# Mutational analysis of an antibody Fv designed against a Gordonia protein

The target is a pyridoxamine 5'-phosphate oxidase family protein from Gordonia.

Target sequence: MALTKPEREAFLSEPHVAALSVEAEPGRAPLTVPVWYQYEPGGRPWLLTGTESRKLQLIRTAGRFTLMVDEVSPRLMYVAVSGDAVDMVPGTRGDLQEMAARYLPPQAVDPYVEMAEKDHGPQTKLFLEPKQWVSLDLGAL

Starting Fv: VH: QVQLVQSGAEVKKPGASVKVSCKAFGYTFTGYLIHWVRQAPGQGLEWVGWINPKYGITNYAQKFQGRVTMTRDTSISTAYMELSRLRSDDTAVYYCARGGISPFTFDIWGQGTMVTVSS VL: DIQMTQSPSSVSASVGDRVTIACRASESIDDNLNWYQQRPGKAPQLLIYAANKLASGVPSRFSGSGSGTDFTLTINSLQPEDFATYYCQQREDYPLTFGGGTKLEIK

Co-folded model of the target and the binder:
């Protein structure tokens, strides 16, 4: 059964590791990599990526990308959202803290943020403007 | 057997708070949203909000924003709804319900908890 | 908010009768409509989902139809246990809303 707008937004609000997919050079399969993202229902998903990363370069060229999240147990579900890449701005320490707090235990957040700031180089905060949704809920296994 | 079992009836004075519990049996508690729905005496059903038991994420109807708090304890498969600054028009039966067939289709309901607010 | 309007608010019928209950949404909700049965003093129970699909264990005398804004619950050959209040509910948008209910009483 396909999810309604509020149902798919509720699922996307959960801190799943998303598959990011973006078109690559002609003749090659899309680049698909795991990412963390933040999402509030009704809003725009956002993510942080290295300013020099290949995924960001391809996103700038294509102007669009997809995020897909899923769950197998105890329910078989997925939600994919595609749309325009918008509002690329410098990522901040606050953005990094917010993202880390979403995915990591509380005690791991500060150590992760310190390591990432030291070791990962400049980050870009990138937003997705949703245009197309695909979803399915097959229920409990 | 899949079921939701709620705490017993409460009588409260205006201005107090109430916390209702909802214990899940017979299914993976963290795999489904828990919704709260209330029914004033002789009236219809009103959606209050939901909690995701796995992550603790909540969404409340605007009418209750600022007065309702939904929590859970996954170690005992129990969801909670706390309503503060009670007033007489909060008198209702409060139900928990599972989003089972789809996240917003309520396939299993608790038996209900009567909350009476009177001076 | 999507308003859900049920009609009639009450109906009297006899065992064996056929009863039809209407539910109207203030804007299109496609087939994103559920029906619940609430017997006196009991919690609601899911009856129909996706406008026309019977929930597990629901007798075939119940059926649902409609899409968009206009929906119908039909009960063929009423049984004593069918005397209850029936609610429609939309799952299309926040806030989730219910119809005002239709009370089915024994004549």
């Amino acid at each position: 059964m396909a999810l309604t707008k509020p149902e798919r937004e509720a699922f996307l609000s959960e801190p799943h590791v998303a598959a990011l997919s973006v078109e690559a050079e002609p003749g090659r399969a899309p680049l698909t990599v795991p990412v963390w993202y933040q999402y509030e229902p009704g809003g725009r998903p956002w993510l942080l990526t290295g300013t020099e990363s290949r995924k960001l370069q391809l996103i700038r060229t294509a102007g669009r990308f997809t995020l897909m999240v899923d769950e197998v147990s105890p329910r078989l579900m997925y939600v994919a959202v595609s749309g325009d890449a918008v509002d690329m701005v410098p990522g901040t320490r606050g953005d990094l803290q917010e993202m880390a707090a979403r995915y990591l235990p509380p005690q791991a957040v500060d150590p992760y943020v310190e390591m990432a700031e030291k070791d990962h180089g400049p980050q870009t905060k990138l937003f997705l403007e949703p245009k197309q949704w695909v979803s399915l809920d097959l229920g409990a296994l | 057997q899949v079921q939701l079992v709620q705490s017993g009836a409460e009588v409260k004075k205006p201005g107090a708070s109430v916390k209702v519990s909802c214990k899940a049996f017979g299914y993976t508690f963290t795999g489904y949203l828990i919704h709260w729905v209330r029914q004033a005496p002789g009236q219809g059903l009103e959606w209050v909000g939901w909690i995701n038991p796995k992550y603790g994420i909540t969404n409340y109807a605007q009418k209750f924003q600022g007065r309702v708090t939904m929590t859970r304890d996954t170690s005992i498969s129990t969801a909670y709804m706390e309503l503060s600054r009670l007033r007489s028009d909060d008198t209702a039966v409060y139900y928990c319900a599972r989003g089972g067939i789809s996240p917003f289709t309520f396939d299993i309901w608790g038996q209900g908890t009567m909350v009476t607010v009177s001076s | 908010d999507i308003q859900m309007t049920q009609s009639p608010s009450s109906v009297s019928a006899s065992v064996g009768d056929r009863v039809t209950i209407a539910c109207r949404a203030s804007e299109s909700i496609d087939d994103n409509l559920n029906w619940y049965q609430q017997r006196p003093g009991k919690a609601p129970q899911l009856l129909i989902y996706a406008a026309n699909k019977l929930a597990s264990g629901v007798p075939s005398r119940f059926s649902g139809s409609g899409s968009g804004t206009d929906f119908t619950l039909t009960i063929n050959s009423l049984q004593p246990e069918d005397f209850a209040t029936y609610y429609c509910q939309q799952r299309e948008d926040y806030p989730l809303t219910f119809g005002g209910g239709t009370k089915l009483e024994i004549k």

All structures here are predicted, and every binding outcome is computed from them rather than measured.

## CDR-H2 and the CDR3 loops

The first step combines heavy-chain Y55N and F104R (numbering is sequential along each chain). The parent, meaning the best design so far, is the starting Fv, which has no reliable placement on the target and so no assignable contacts. The predicted result is a setback. The variant cannot be placed either, leaving the effect of each aromatic replacement unknown.

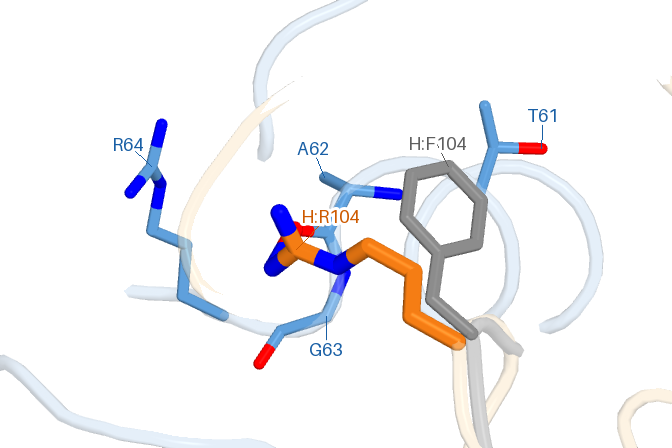
Heavy-chain F104R, with the old binder overlaid on the new pose, showing the old side chain in gray, the new in orange and target Thr61 to Arg64 in blue. Dashes in these pictures mark polar contacts in a single prediction; a bond that most other predictions lack is treated as absent in the text.

Light-chain E92Q removes a charge from CDR-L3, where the glutamate has no assigned partner. The modelled interaction keeps roughly the strength of the parent, which is retained. Gln92 grazes target Thr4, Lys5 and Pro6, perhaps too lightly to matter.

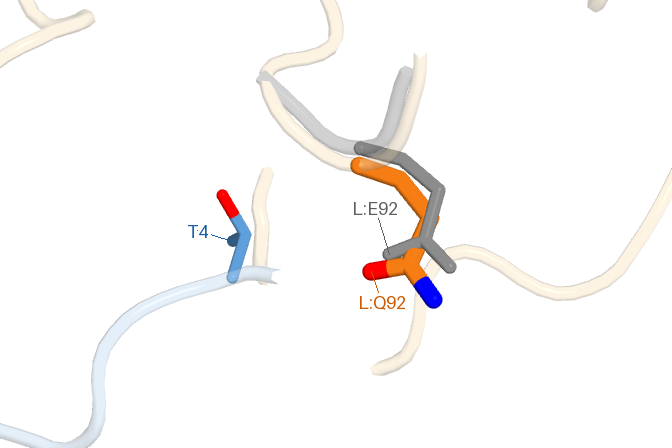
Light-chain E92Q beside target Thr4.

The next step pairs heavy-chain Y55N with light-chain R91L, replacing a ring and a positive charge whose contacts are undefined. Predicted affinity is lower than the parent's. No dependable pose emerges, and the two mutations cannot be separated.

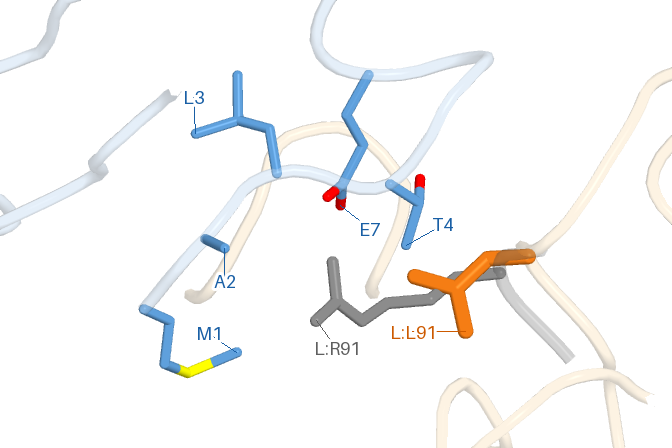
Light-chain R91L with target Met1 to Thr4 and Glu7.

Heavy-chain Y55L changes the same CDR-H2 tyrosine alone, to an aliphatic side chain. In the calculation, this is a setback. The pose remains unresolved, but hydrophobicity by itself seems an inadequate substitute for the phenolic ring.

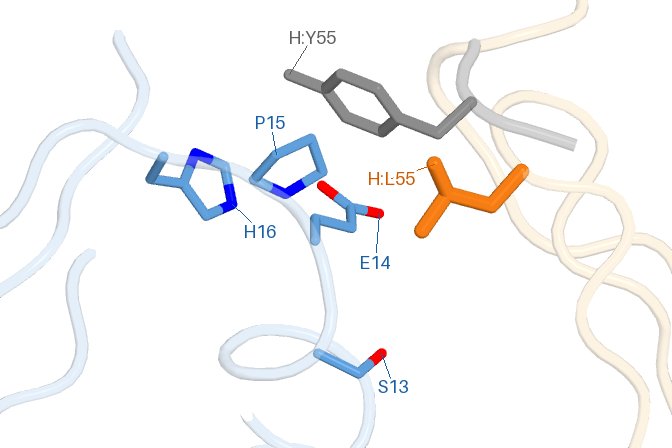
Heavy-chain Y55L with target Ser13, Glu14, Pro15 and His16.

Heavy-chain N52Y puts a bulky ring in place of a small CDR-H2 amide, also without assigned contacts. The computed interaction loses strength against the parent. With neither design reliably placed, the structures offer no explanation.

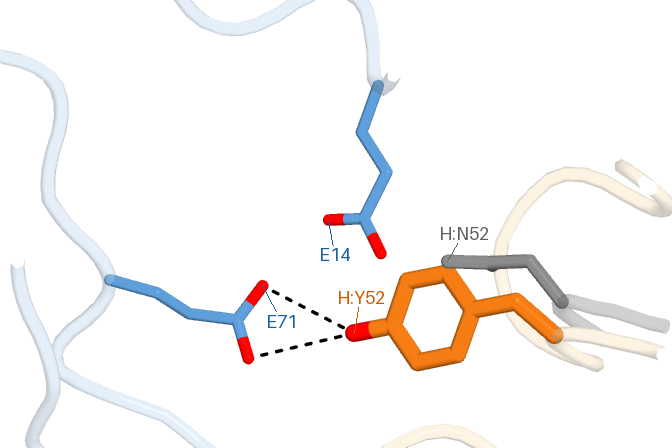
Heavy-chain N52Y with target Glu14 and Glu71.

## CDR-H1, CDR-H2 and the light-chain loops

Heavy-chain G31D adds a carboxylate to CDR-H1, while light-chain E92D shortens an acidic side chain in CDR-L3. Neither original residue has defined contacts. Predicted affinity is far higher, and this variant becomes the parent. In its pose, heavy-chain Asp31 rests against target Pro74, and light-chain Asp92 skims target Thr4, Lys5 and Pro6. Such modest contacts hardly explain so large a gain, which cannot be credited to either mutation alone.

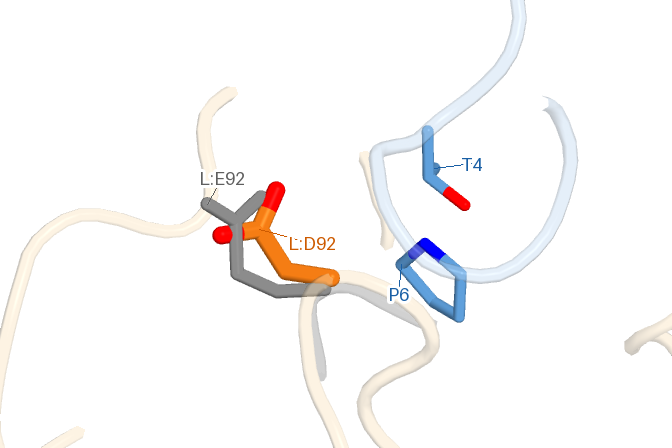
Light-chain E92D with target Thr4 and Pro6.

Heavy-chain I57V trims a CDR-H2 residue lying against target Ser13. It comes with light-chain A55H, at a CDR-L2 site that makes no persistent target contact. The pair amounts to a predicted setback. Heavy-chain Val57 only brushes Ser13, and light-chain His55 finds no steady partner, so reduced packing is a plausible, though unisolated, cause.

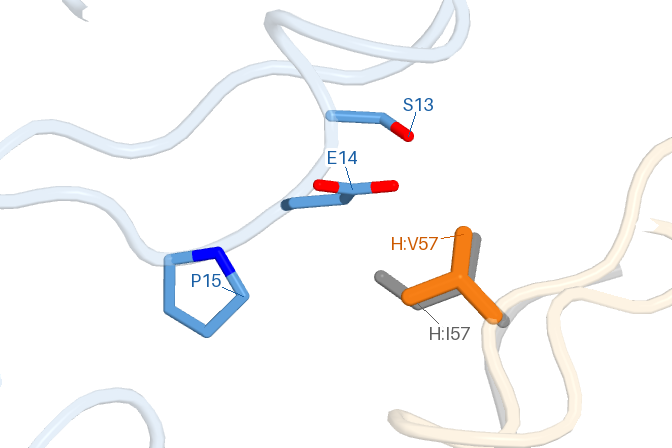
Heavy-chain I57V with target Ser13, Glu14 and Pro15.

Heavy-chain Y55G removes the side chain that sits against target Glu14 and Pro15. The modelled interaction is far weaker than the parent's, and the variant has no reliable pose. Aromatic rings stack well on proline, so the tyrosine probably helps anchor CDR-H2, consistent with the earlier results for leucine and asparagine.

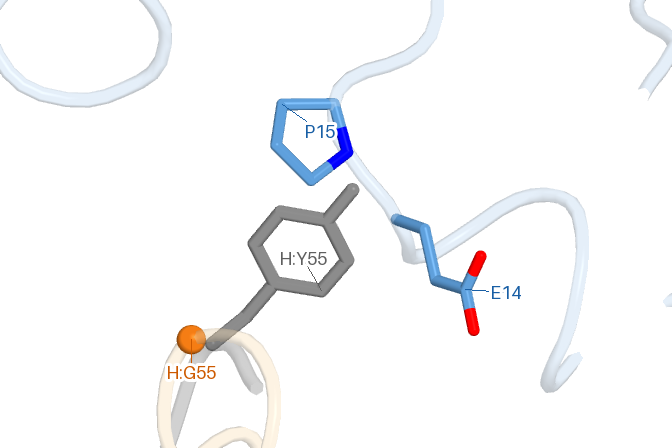
Heavy-chain Y55G, overlaid on the parent's pose, with target Glu14 and Pro15.

Heavy-chain I57T makes the residue against target Ser13 smaller and more polar, while light-chain D92Y enlarges the one skimming target Thr4, Lys5 and Pro6. Expected affinity is far lower than the parent's. The Fv can no longer be placed with confidence. Lost packing in CDR-H2, crowding in CDR-L3 or both could be responsible.

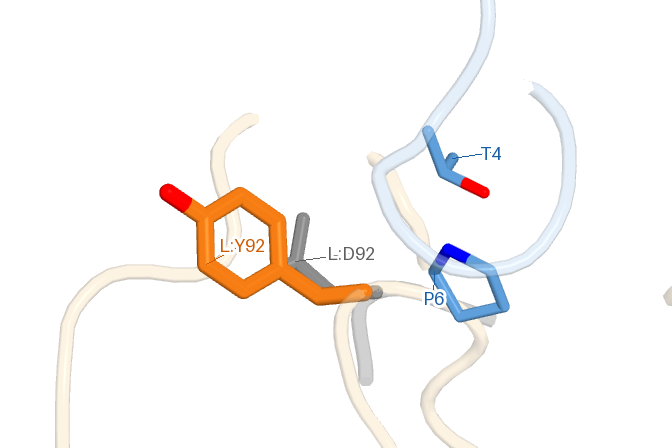
Light-chain D92Y with target Thr4 and Pro6.

Light-chain A55H is next combined with light-chain R91Y. Ala55 has no steady target partner, whereas Arg91 lies against target Thr4, makes a backbone hydrogen bond to it and forms a salt bridge with target Glu7. The prediction is an improvement, and both mutations are carried forward. Tyr91 keeps the Thr4 interactions and trades the salt bridge for packing against Glu7, while His55 still has no lasting contact. A broad ring may suit the start of this target helix better than a flexible cation, although the step does not isolate R91Y.

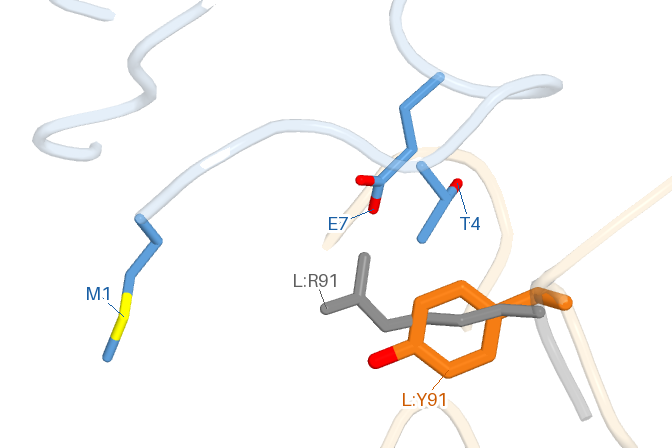
Light-chain R91Y with target Met1, Thr4 and Glu7.

## CDR-H3 and the surrounding loops

Heavy-chain G100P restricts the backbone at a CDR-H3 position with no regular target contact. The computed interaction gains strength, making this variant the parent. Pro100 does not engage the target itself, but its neighbours' contacts change. Heavy-chain Ile101 gains packing against target Phe11 and loses a backbone hydrogen bond to target Arg75, while heavy-chain Ser102 now touches and hydrogen-bonds to target Asp137. Proline probably acts indirectly, by shaping the loop.

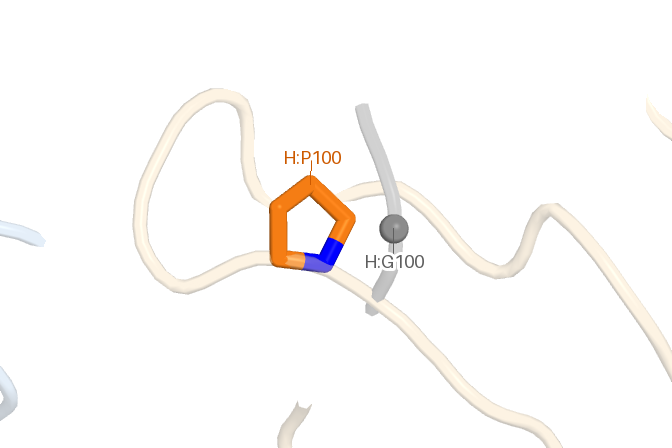
Heavy-chain G100P, with the old binder overlaid on the new pose and no target residue near enough to draw.

Heavy-chain P100G and T105V restore the glycine and replace a hydroxyl with a methyl group, both at sites lacking steady target contact. Predicted affinity falls below the parent's. Neither new residue engages the target. Heavy-chain Ser102 and Pro103 pick up contacts with target Glu7, but the Phe11 and Asp137 interactions disappear. This reversal supports a shaping role for proline, though T105V may contribute.

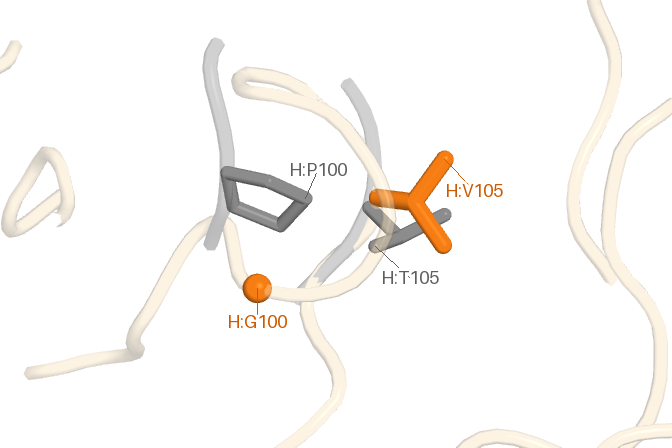
Heavy-chain P100G and T105V, with the old binder overlaid on the new pose and no target residue within drawing range.

Heavy-chain S102K accompanies light-chain L96F. Ser102 hydrogen-bonds to target Asp137 and, through its backbone, to target Arg75, while Leu96 rests on target Pro6. The modelled outcome is a setback. Lys102 forms a salt bridge with target Glu7 and touches target Leu3 and Asp137, but lacks the serine's hydrogen bonds. Phe96 still meets Pro6, yet light-chain Tyr94 loses its hydrogen bond to that residue's backbone. The new charge pair apparently does not repay these losses.

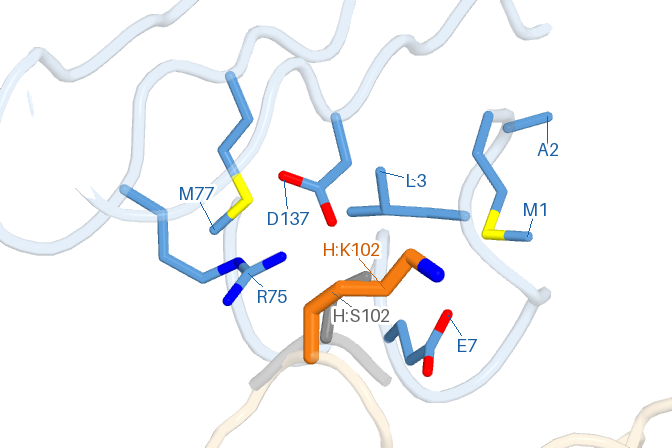
Heavy-chain S102K with target residues including Leu3, Glu7, Arg75 and Asp137.

Heavy-chain Y55L and I101P alter the tyrosine lying on target Glu14 and Pro15 and the isoleucine contacting target Phe11, Glu14 and Met77. The predicted interaction loses a great deal of strength against the parent. Leu55 retains only Pro15, and Pro101 only Met77. Both positions thus release Glu14, and the thinner packing likely explains the decline, in unknown shares.

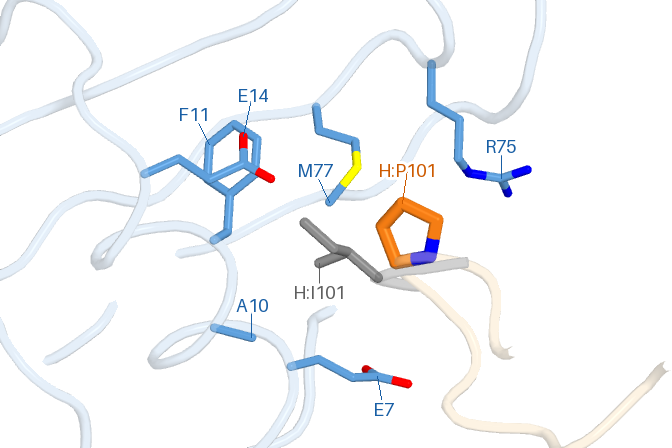
Heavy-chain I101P with target residues including Phe11, Glu14 and Met77.

Heavy-chain D31G and Y32H change CDR-H1, where Asp31 now only grazes target Pro74 and Tyr32 has no consistent partner. Computed affinity is similar to that of the parent, which is kept. Neither new residue holds a target contact, and heavy-chain Ser102 loses its packing against target Asp137. Asp31 appears dispensable in this background, unless His32 compensates.

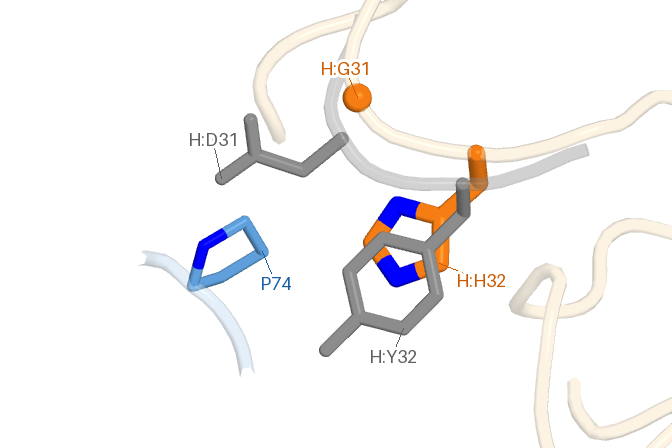
Heavy-chain D31G and Y32H with target Pro74.

## The assembled interface

The best design carries heavy-chain G31D and G100P with light-chain A55H, R91Y and E92D. It has a confidently modelled interface and is predicted to bind far better than the starting Fv.

Final Fv: VH: QVQLVQSGAEVKKPGASVKVSCKAFGYTFTDYLIHWVRQAPGQGLEWVGWINPKYGITNYAQKFQGRVTMTRDTSISTAYMELSRLRSDDTAVYYCARGPISPFTFDIWGQGTMVTVSS VL: DIQMTQSPSSVSASVGDRVTIACRASESIDDNLNWYQQRPGKAPQLLIYAANKLHSGVPSRFSGSGSGTDFTLTINSLQPEDFATYYCQQYDDYPLTFGGGTKLEIK

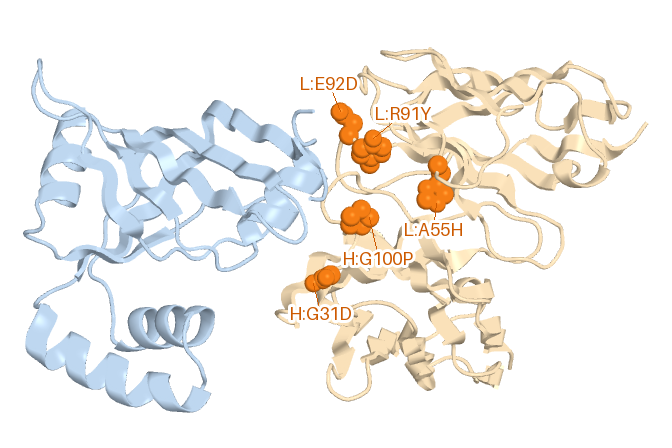
The final complex, with the target in pale blue, the binder in pale orange and side chains that differ from the start as orange spheres.

The predictions favor a binder that covers the target's N-terminal helix with aromatic and aliphatic side chains, supported by hydrogen bonds. At the start of the helix, light-chain Asn32 and Tyr91 meet target Thr4, light-chain Asp93 pairs with target Lys5, and light-chain Tyr94 and Leu96 cover target Pro6. Heavy-chain Phe104 spans target Pro6, Glu7 and Ala10, and heavy-chain Trp50 bridges target Ala10 and Pro41.

Farther along, the models favor an aromatic ring at heavy-chain 55 against target Glu14 and Pro15, a small amide at heavy-chain 52 to hydrogen-bond with Glu14, and probably isoleucine at heavy-chain 57 against target Ser13. In heavy-chain CDR-H3, they favor a rigid Pro100, a hydrophobic Ile101 against target Phe11 and Met77, and a small, polar Ser102 bonding to target Arg75 and Asp137.

The predictions argue against shrinking heavy-chain Tyr55 or placing a ring at heavy-chain 52. With less certainty, because the mutations came in pairs, they also favor a short acidic residue at light-chain 92 and discourage trimming heavy-chain Ile57, placing proline at heavy-chain 101, or adding bulk at heavy-chain 102 and light-chain 96.